Editing a minibinder against a grass dirigent protein

The target, a dirigent protein from the Andropogoneae grasses: MAMNPPSSIVASMAAPVPAKFTKFTFRTLYIRRTDPGSKEMSQAGRPSDQLGRRNISDCPIYDGRGSNASLVGRIQGITVQIGNAHQLVTIVFETQRLKGSTLLTNGMVTAGSDEWAIYGGTGVFAMATGIIKRKNLADRTGGNTDELSMEVFCPVFG

The starting binder, 75 residues long: MDIEVEIDLDAFSSDPEVQRQLRAFLRAKFGIDTSDMSDDEVVEAIRAVAEEQGPDGRVVLVIDLDGNILRVESA

The site centres on the target strand running from F21 to F26, with K20 and R27 at either end and a loop carrying T95 to L98 nearby. The binder's first strand pairs with it through backbone hydrogen bonds, from binder D2, E4 and E6 to target R27, T25 and K23. In between, binder I3 and V5 rest on target F26 and F24. Nothing here is measured in a lab: the structures are computed, and each effect is judged from the predicted interface. Each variant is made from the best design so far, which I call the parent.

1. My read on E73V is probably no real difference in predicted affinity. The position lies on the binder's third strand, where neither glutamate nor valine makes steady contact with the target. The starting design remains the parent.

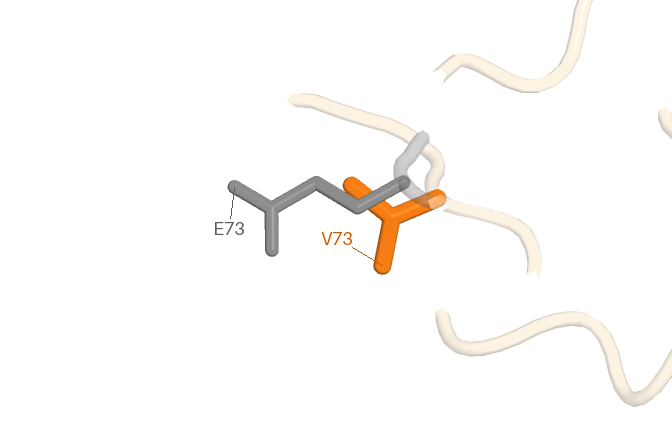
E73V, with no target residue close enough to draw; in the close-ups the old side chain is gray, the new one orange and target residues blue. Only one of the repeated predictions is pictured each time, with dashes for its possible hydrogen bonds; the text counts only contacts that most of the models share.

2. The I7M variant looks like a worse binder than the parent in the model. I7, on the pairing strand, grazes target T22, whereas methionine finds no steady contact, although binder M1 gains one with target D63. Such small shifts explain little. Possibly the β-branched isoleucine holds the strand in shape better.

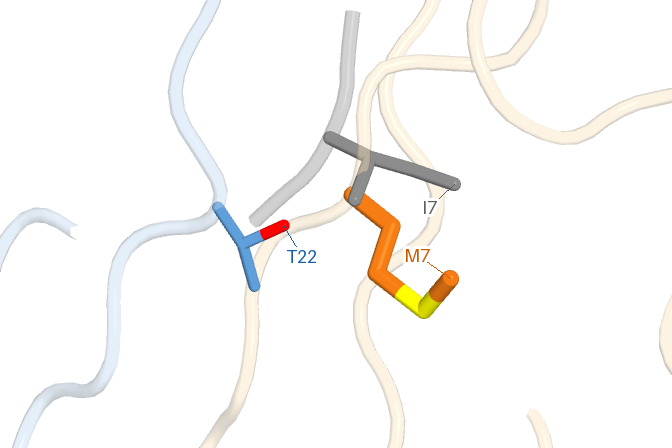
I7M beside target T22.

3. With E4N+E6I+I7M, the predicted hold on the target is looser. The backbone bonds at positions 4 and 6 survive, but asparagine gives up E4's salt bridge to target R27. I6 still lies against target K23, M7 now rests on target T22, and binder D2 picks up a salt bridge to R27. Removing two acids from a basic surface is a plausible cost, but no single edit can be blamed.

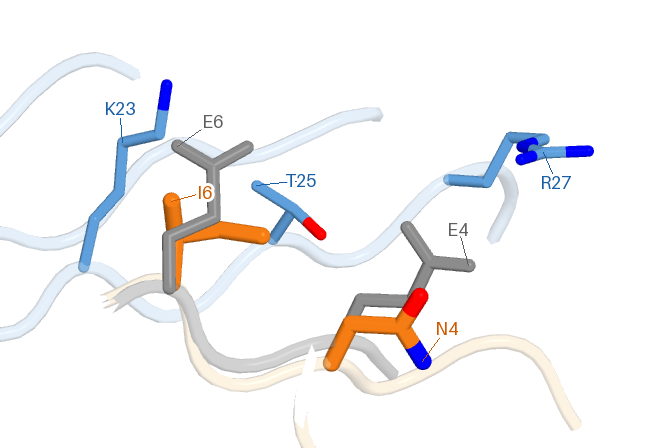
E6I and E4N with target K23, T25 and R27.

4. A28D computes as flat for binding. This position on the binder's first helix has no steady target contact before or after, so the added charge presumably has nothing to act on. The parent stays.

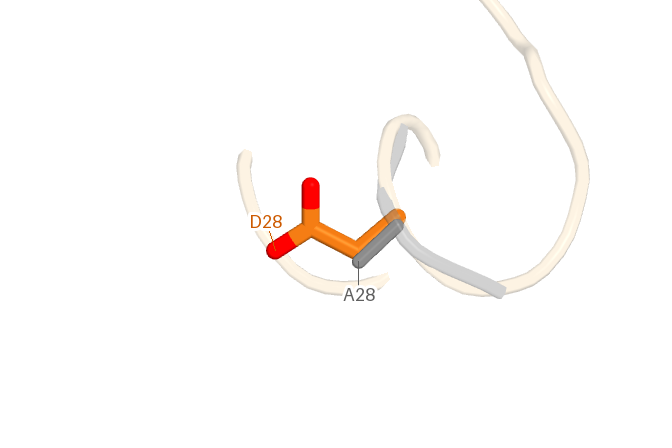
A28D, with no target residue near enough to be drawn.

5. For D2G, I read a large loss in predicted affinity. Glycine keeps the backbone bond to target R27 but no longer packs against that residue. It also makes a backbone much more flexible, so I suspect the start of the pairing strand frays.

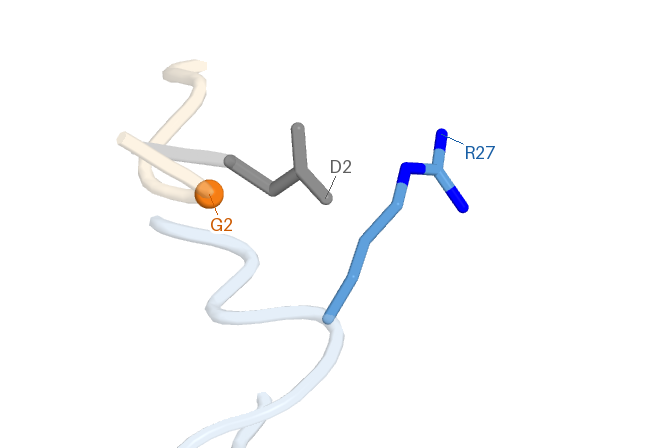
D2G beside target R27.

6. The E6K variant is predicted to bind far worse than the parent, and the model cannot place it with confidence. E6 bonds to the backbone of target K23 and lies against that residue. A lysine here would set two positive charges side by side, and their repulsion is the likely trouble.

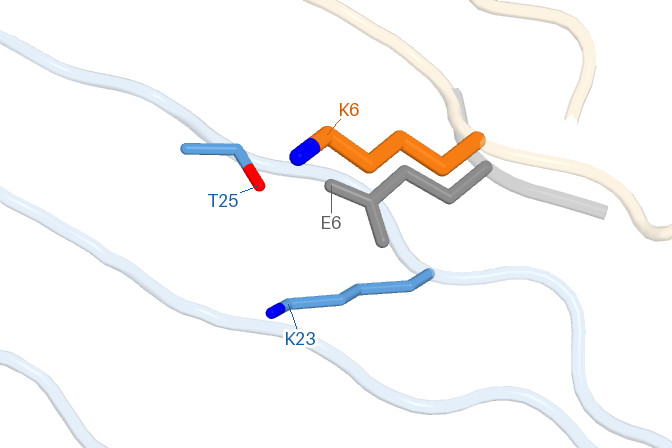
E6K with target K23 and T25.

7. V5N makes the modelled hold much looser, with no reliable binding arrangement. V5 sits on target F24 in the middle of the paired strand. Asparagine is polar and less inclined to form strands, so it probably suits neither the aromatic ring nor the backbone geometry.

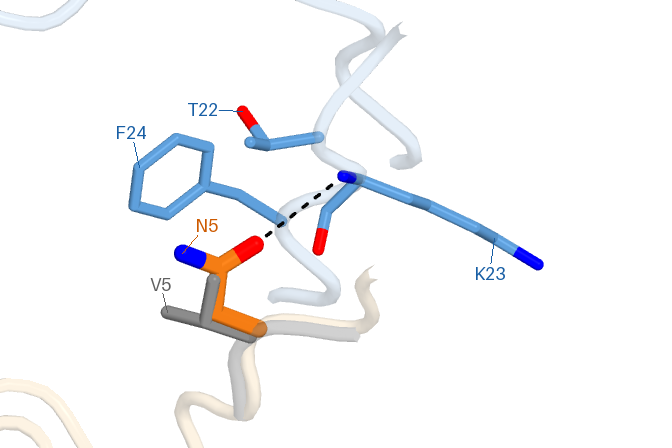
V5N with target T22, K23 and F24.

8. I3K computes as strongly negative for binding, and its position on the target is uncertain. Isoleucine covers target F26. Lysine would bring a charge onto that hydrophobic patch, where shedding its water is likely to be expensive.

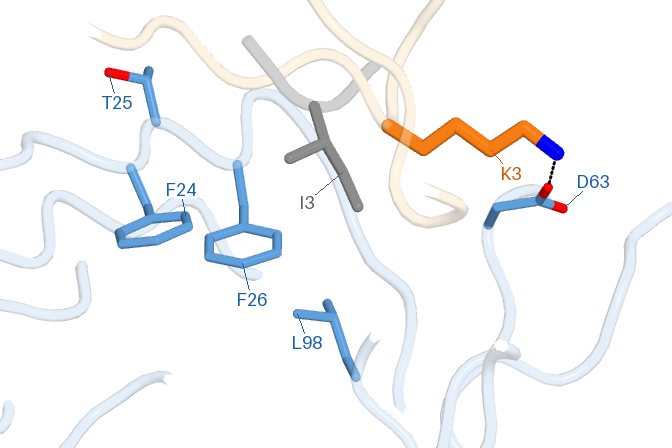
I3K with target F24, T25, F26, D63 and L98.

9. D2Y+D8P+E17D probably makes no real difference to predicted affinity. Tyrosine keeps both the backbone bond and the packing with target R27, so position 2 seems not to require an acid. P8, at the far end of the strand, gains contact with target K20 and V156, while helix position 17 stays clear of the target. Binder R71 also ceases to crowd R27. The edits could be neutral or could cancel out, and none is kept.

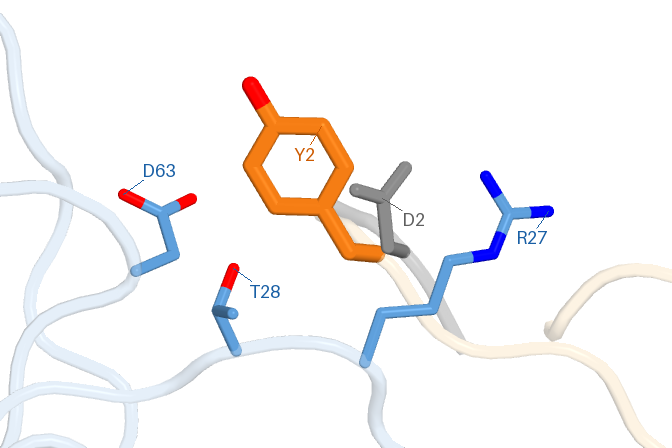
D2Y with target R27, T28 and D63.

10. The M1E+E4Q+D66Q variant looks like a far worse binder in the prediction. The binder's first residue loses its contact with target T95. Q4 trades the salt bridge to target R27 for a hydrogen bond, and Q66 trades the one to target R97 for hydrogen bonds to Q96 and R97. Neutral bonds may be poor substitutes for charge pairs, but the lost methionine could matter as much.

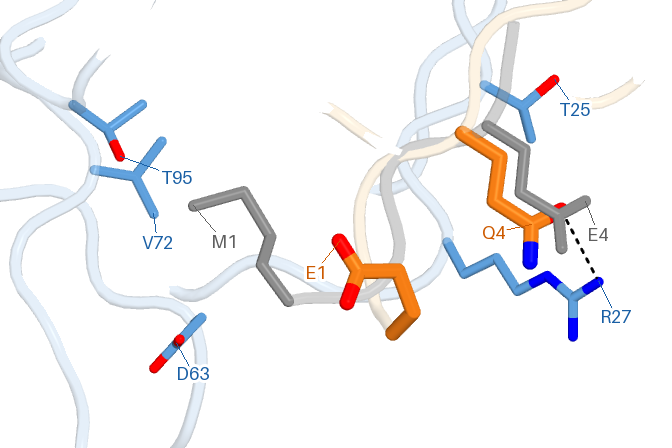
E4Q and M1E with target T25, R27, D63, V72 and T95.

11. With E6S, the predicted hold is looser. Serine keeps the backbone bond to target K23 but no longer packs against it. The penalty is smaller than with lysine, as one would expect if removing a helpful charge costs less than reversing it.

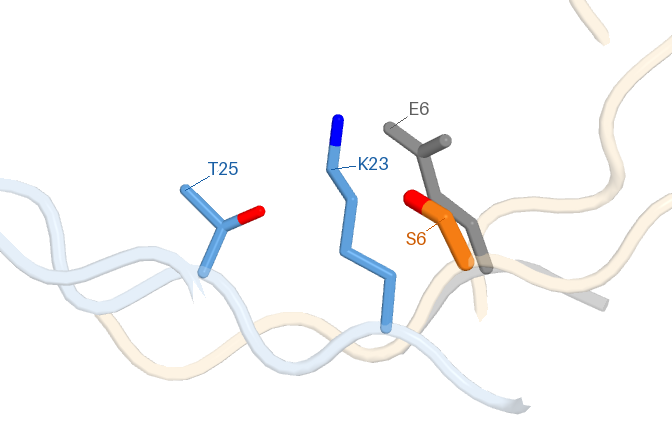
E6S with target K23 and T25.

12. D2E+E6A+R71K computes as positive for binding and becomes the parent. The binder shifts on the target. E2 lets go of target R27 and only brushes T25, A6 retains just the backbone bond to target K23, and K71 avoids the like-charge approach that R71 made to R27. Binder M1 settles against target F26, L29 and D63, while binder L65 loses its packing on target L98 and binder D66 its salt bridge to R97. Better burial of M1 and less repulsion may outweigh those losses, though I cannot divide the credit among the edits.

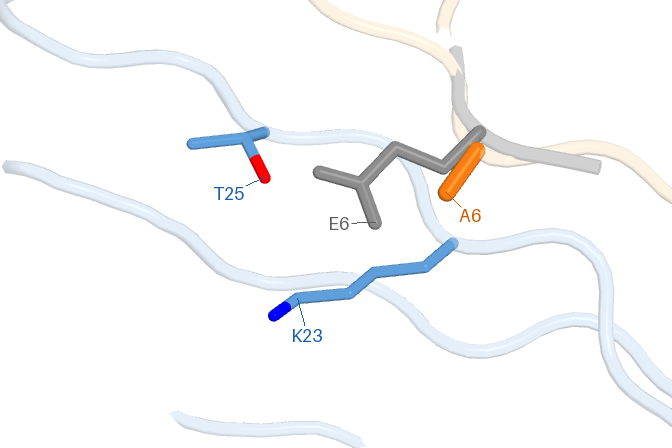
E6A with target K23 and T25.

13. My read on G67E is a large drop in predicted affinity, with no trustworthy placement of the binder. G67 lies in a binder loop and just brushes target R97. An acid beside an arginine sounds attractive, but the loop may need glycine's unusual backbone angles, or may have no room for a side chain.

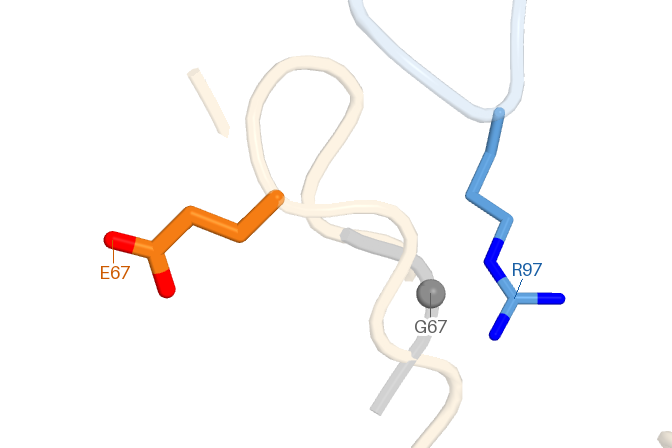
G67E near target R97, with the variant laid onto the parent's pose.

14. The E4R variant is modelled as a worse binder than the parent. The backbone bond to target T25 holds, but the salt bridge to target R27 becomes a close approach of two positive charges. This single edit supports a preference for an acid at position 4, in line with the variants carrying asparagine or glutamine there.

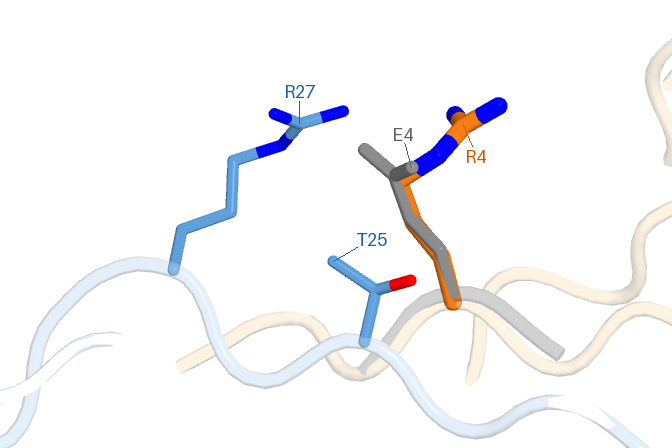
E4R with target T25 and R27.

15. I3F+F12G+D66Q leaves the predicted hold far looser, and the model settles on no convincing complex. In the parent, I3 rests on target F26, F12 rests on target V156, and D66 makes a backbone hydrogen bond to target R97. Phenylalanine may be too bulky at position 3, and glycine strips a large hydrophobic group from position 12. Any of the edits could be responsible.

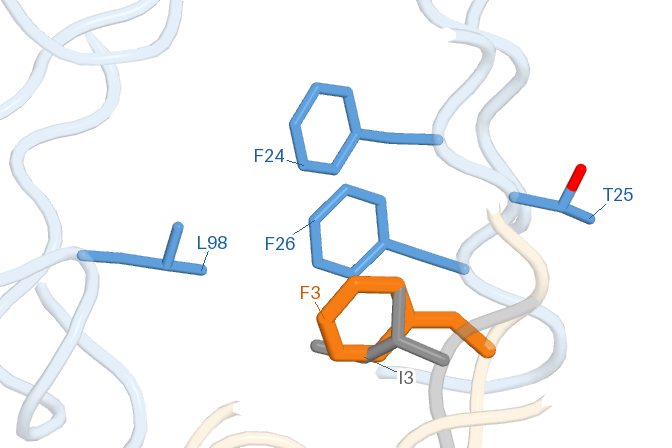
I3F with target F24, T25, F26 and L98.

16. A6E computes as favorable for binding and is carried forward, restoring the original glutamate. Both residues make the same backbone bond to target K23, and a salt bridge that the parent has between binder E17 and target R97 disappears, so the contacts do not explain the gain. Longer-range attraction to K23 would fit the serine and lysine results. It also suggests that the gain in variant 12 came from D2E, R71K or both, in spite of the alanine.

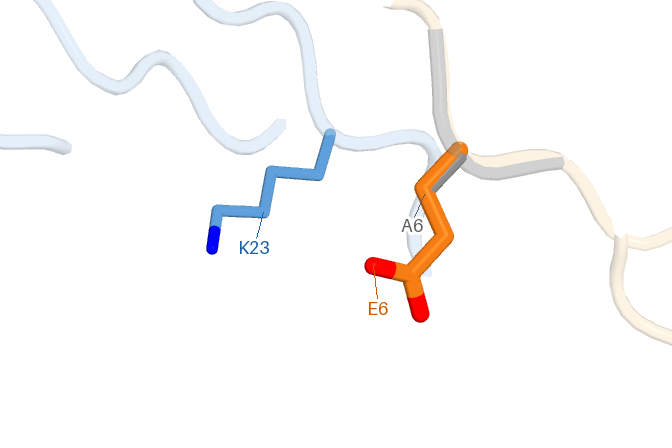
A6E beside target K23.

17. For D8P, I read a gain in predicted affinity, and it becomes the parent. In the previous parent D8 forms a salt bridge with target K20, which proline exchanges for light contact with K20 and F21. That hardly accounts for an improvement, so perhaps proline helps by stiffening the end of the strand. The same edit gave no net gain in variant 9, but there it had a different parent and other edits alongside it.

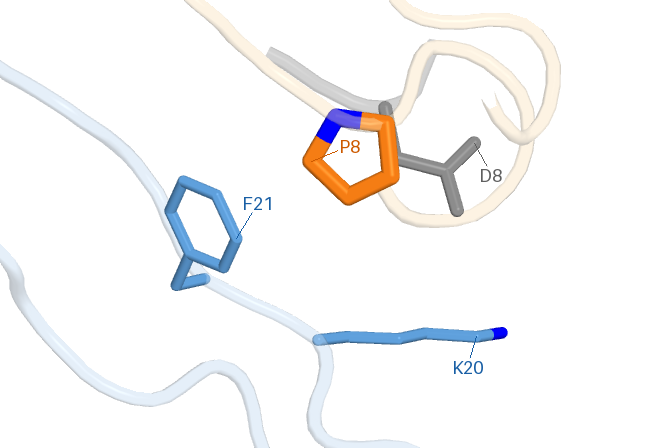
D8P with target K20 and F21.

18. The V5A+A11V+L65M variant is predicted to bind worse than the parent. A5 still touches target F24, V11 packs on target K20 and V156 where alanine only grazed V156, and M65 rests on target T95 as leucine did. Binder I3 also reaches F24, and binder D10 pairs with K20. These additions do not add up to a gain. Thinner cover of F24 by alanine is my guess, but it is not tested alone.

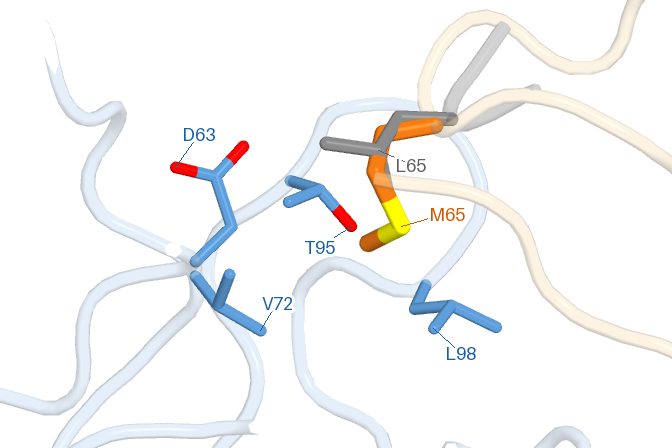
L65M with target D63, V72, T95 and L98.

The best design is variant 17, which differs from the start by D2E+D8P+R71K. It is predicted to bind far better than the starting design, with a confidently modelled interface.

Its sequence: MEIEVEIPLDAFSSDPEVQRQLRAFLRAKFGIDTSDMSDDEVVEAIRAVAEEQGPDGRVVLVIDLDGNILKVESA

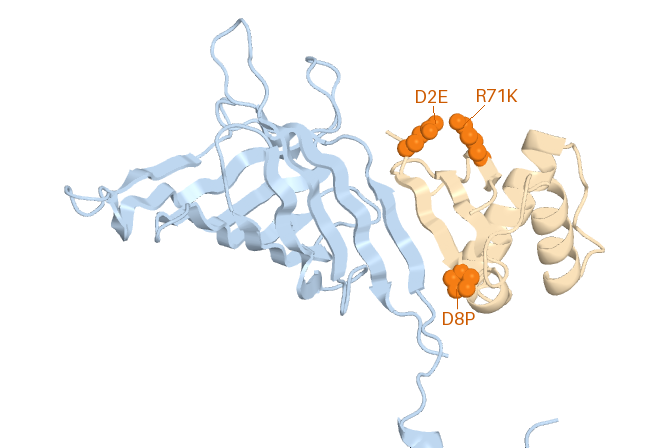
The whole final complex, with the target pale blue, the binder pale orange and the side chains that differ from the start as orange spheres.

For this target, the predictions favor a binder strand that pairs with the backbone at target K23 and T25 and alternates hydrophobic and acidic side chains. The β-branched I3, V5 and I7 lie against target F26, F24 and T22. On the other face, E4 forms a salt bridge with target R27 and E6 sits beside target K23.

Around that strand, binder M1 packs on target F26, L29 and D63, binder F12 on V156, binder R58 on F21 and binder L65 on T95, while binder D66 hydrogen-bonds to R97. None of these is tested alone. Proline is favored at position 8 in the final background, and E2 and K71 are supported only as a pair.

The predictions argue against positive charge at binder positions 4 and 6, lysine at 3, asparagine at 5, serine at 6, methionine at 7, glycine at 2 and glutamate in place of G67. The edits away from the interface, at 28 and 73, make little computed difference.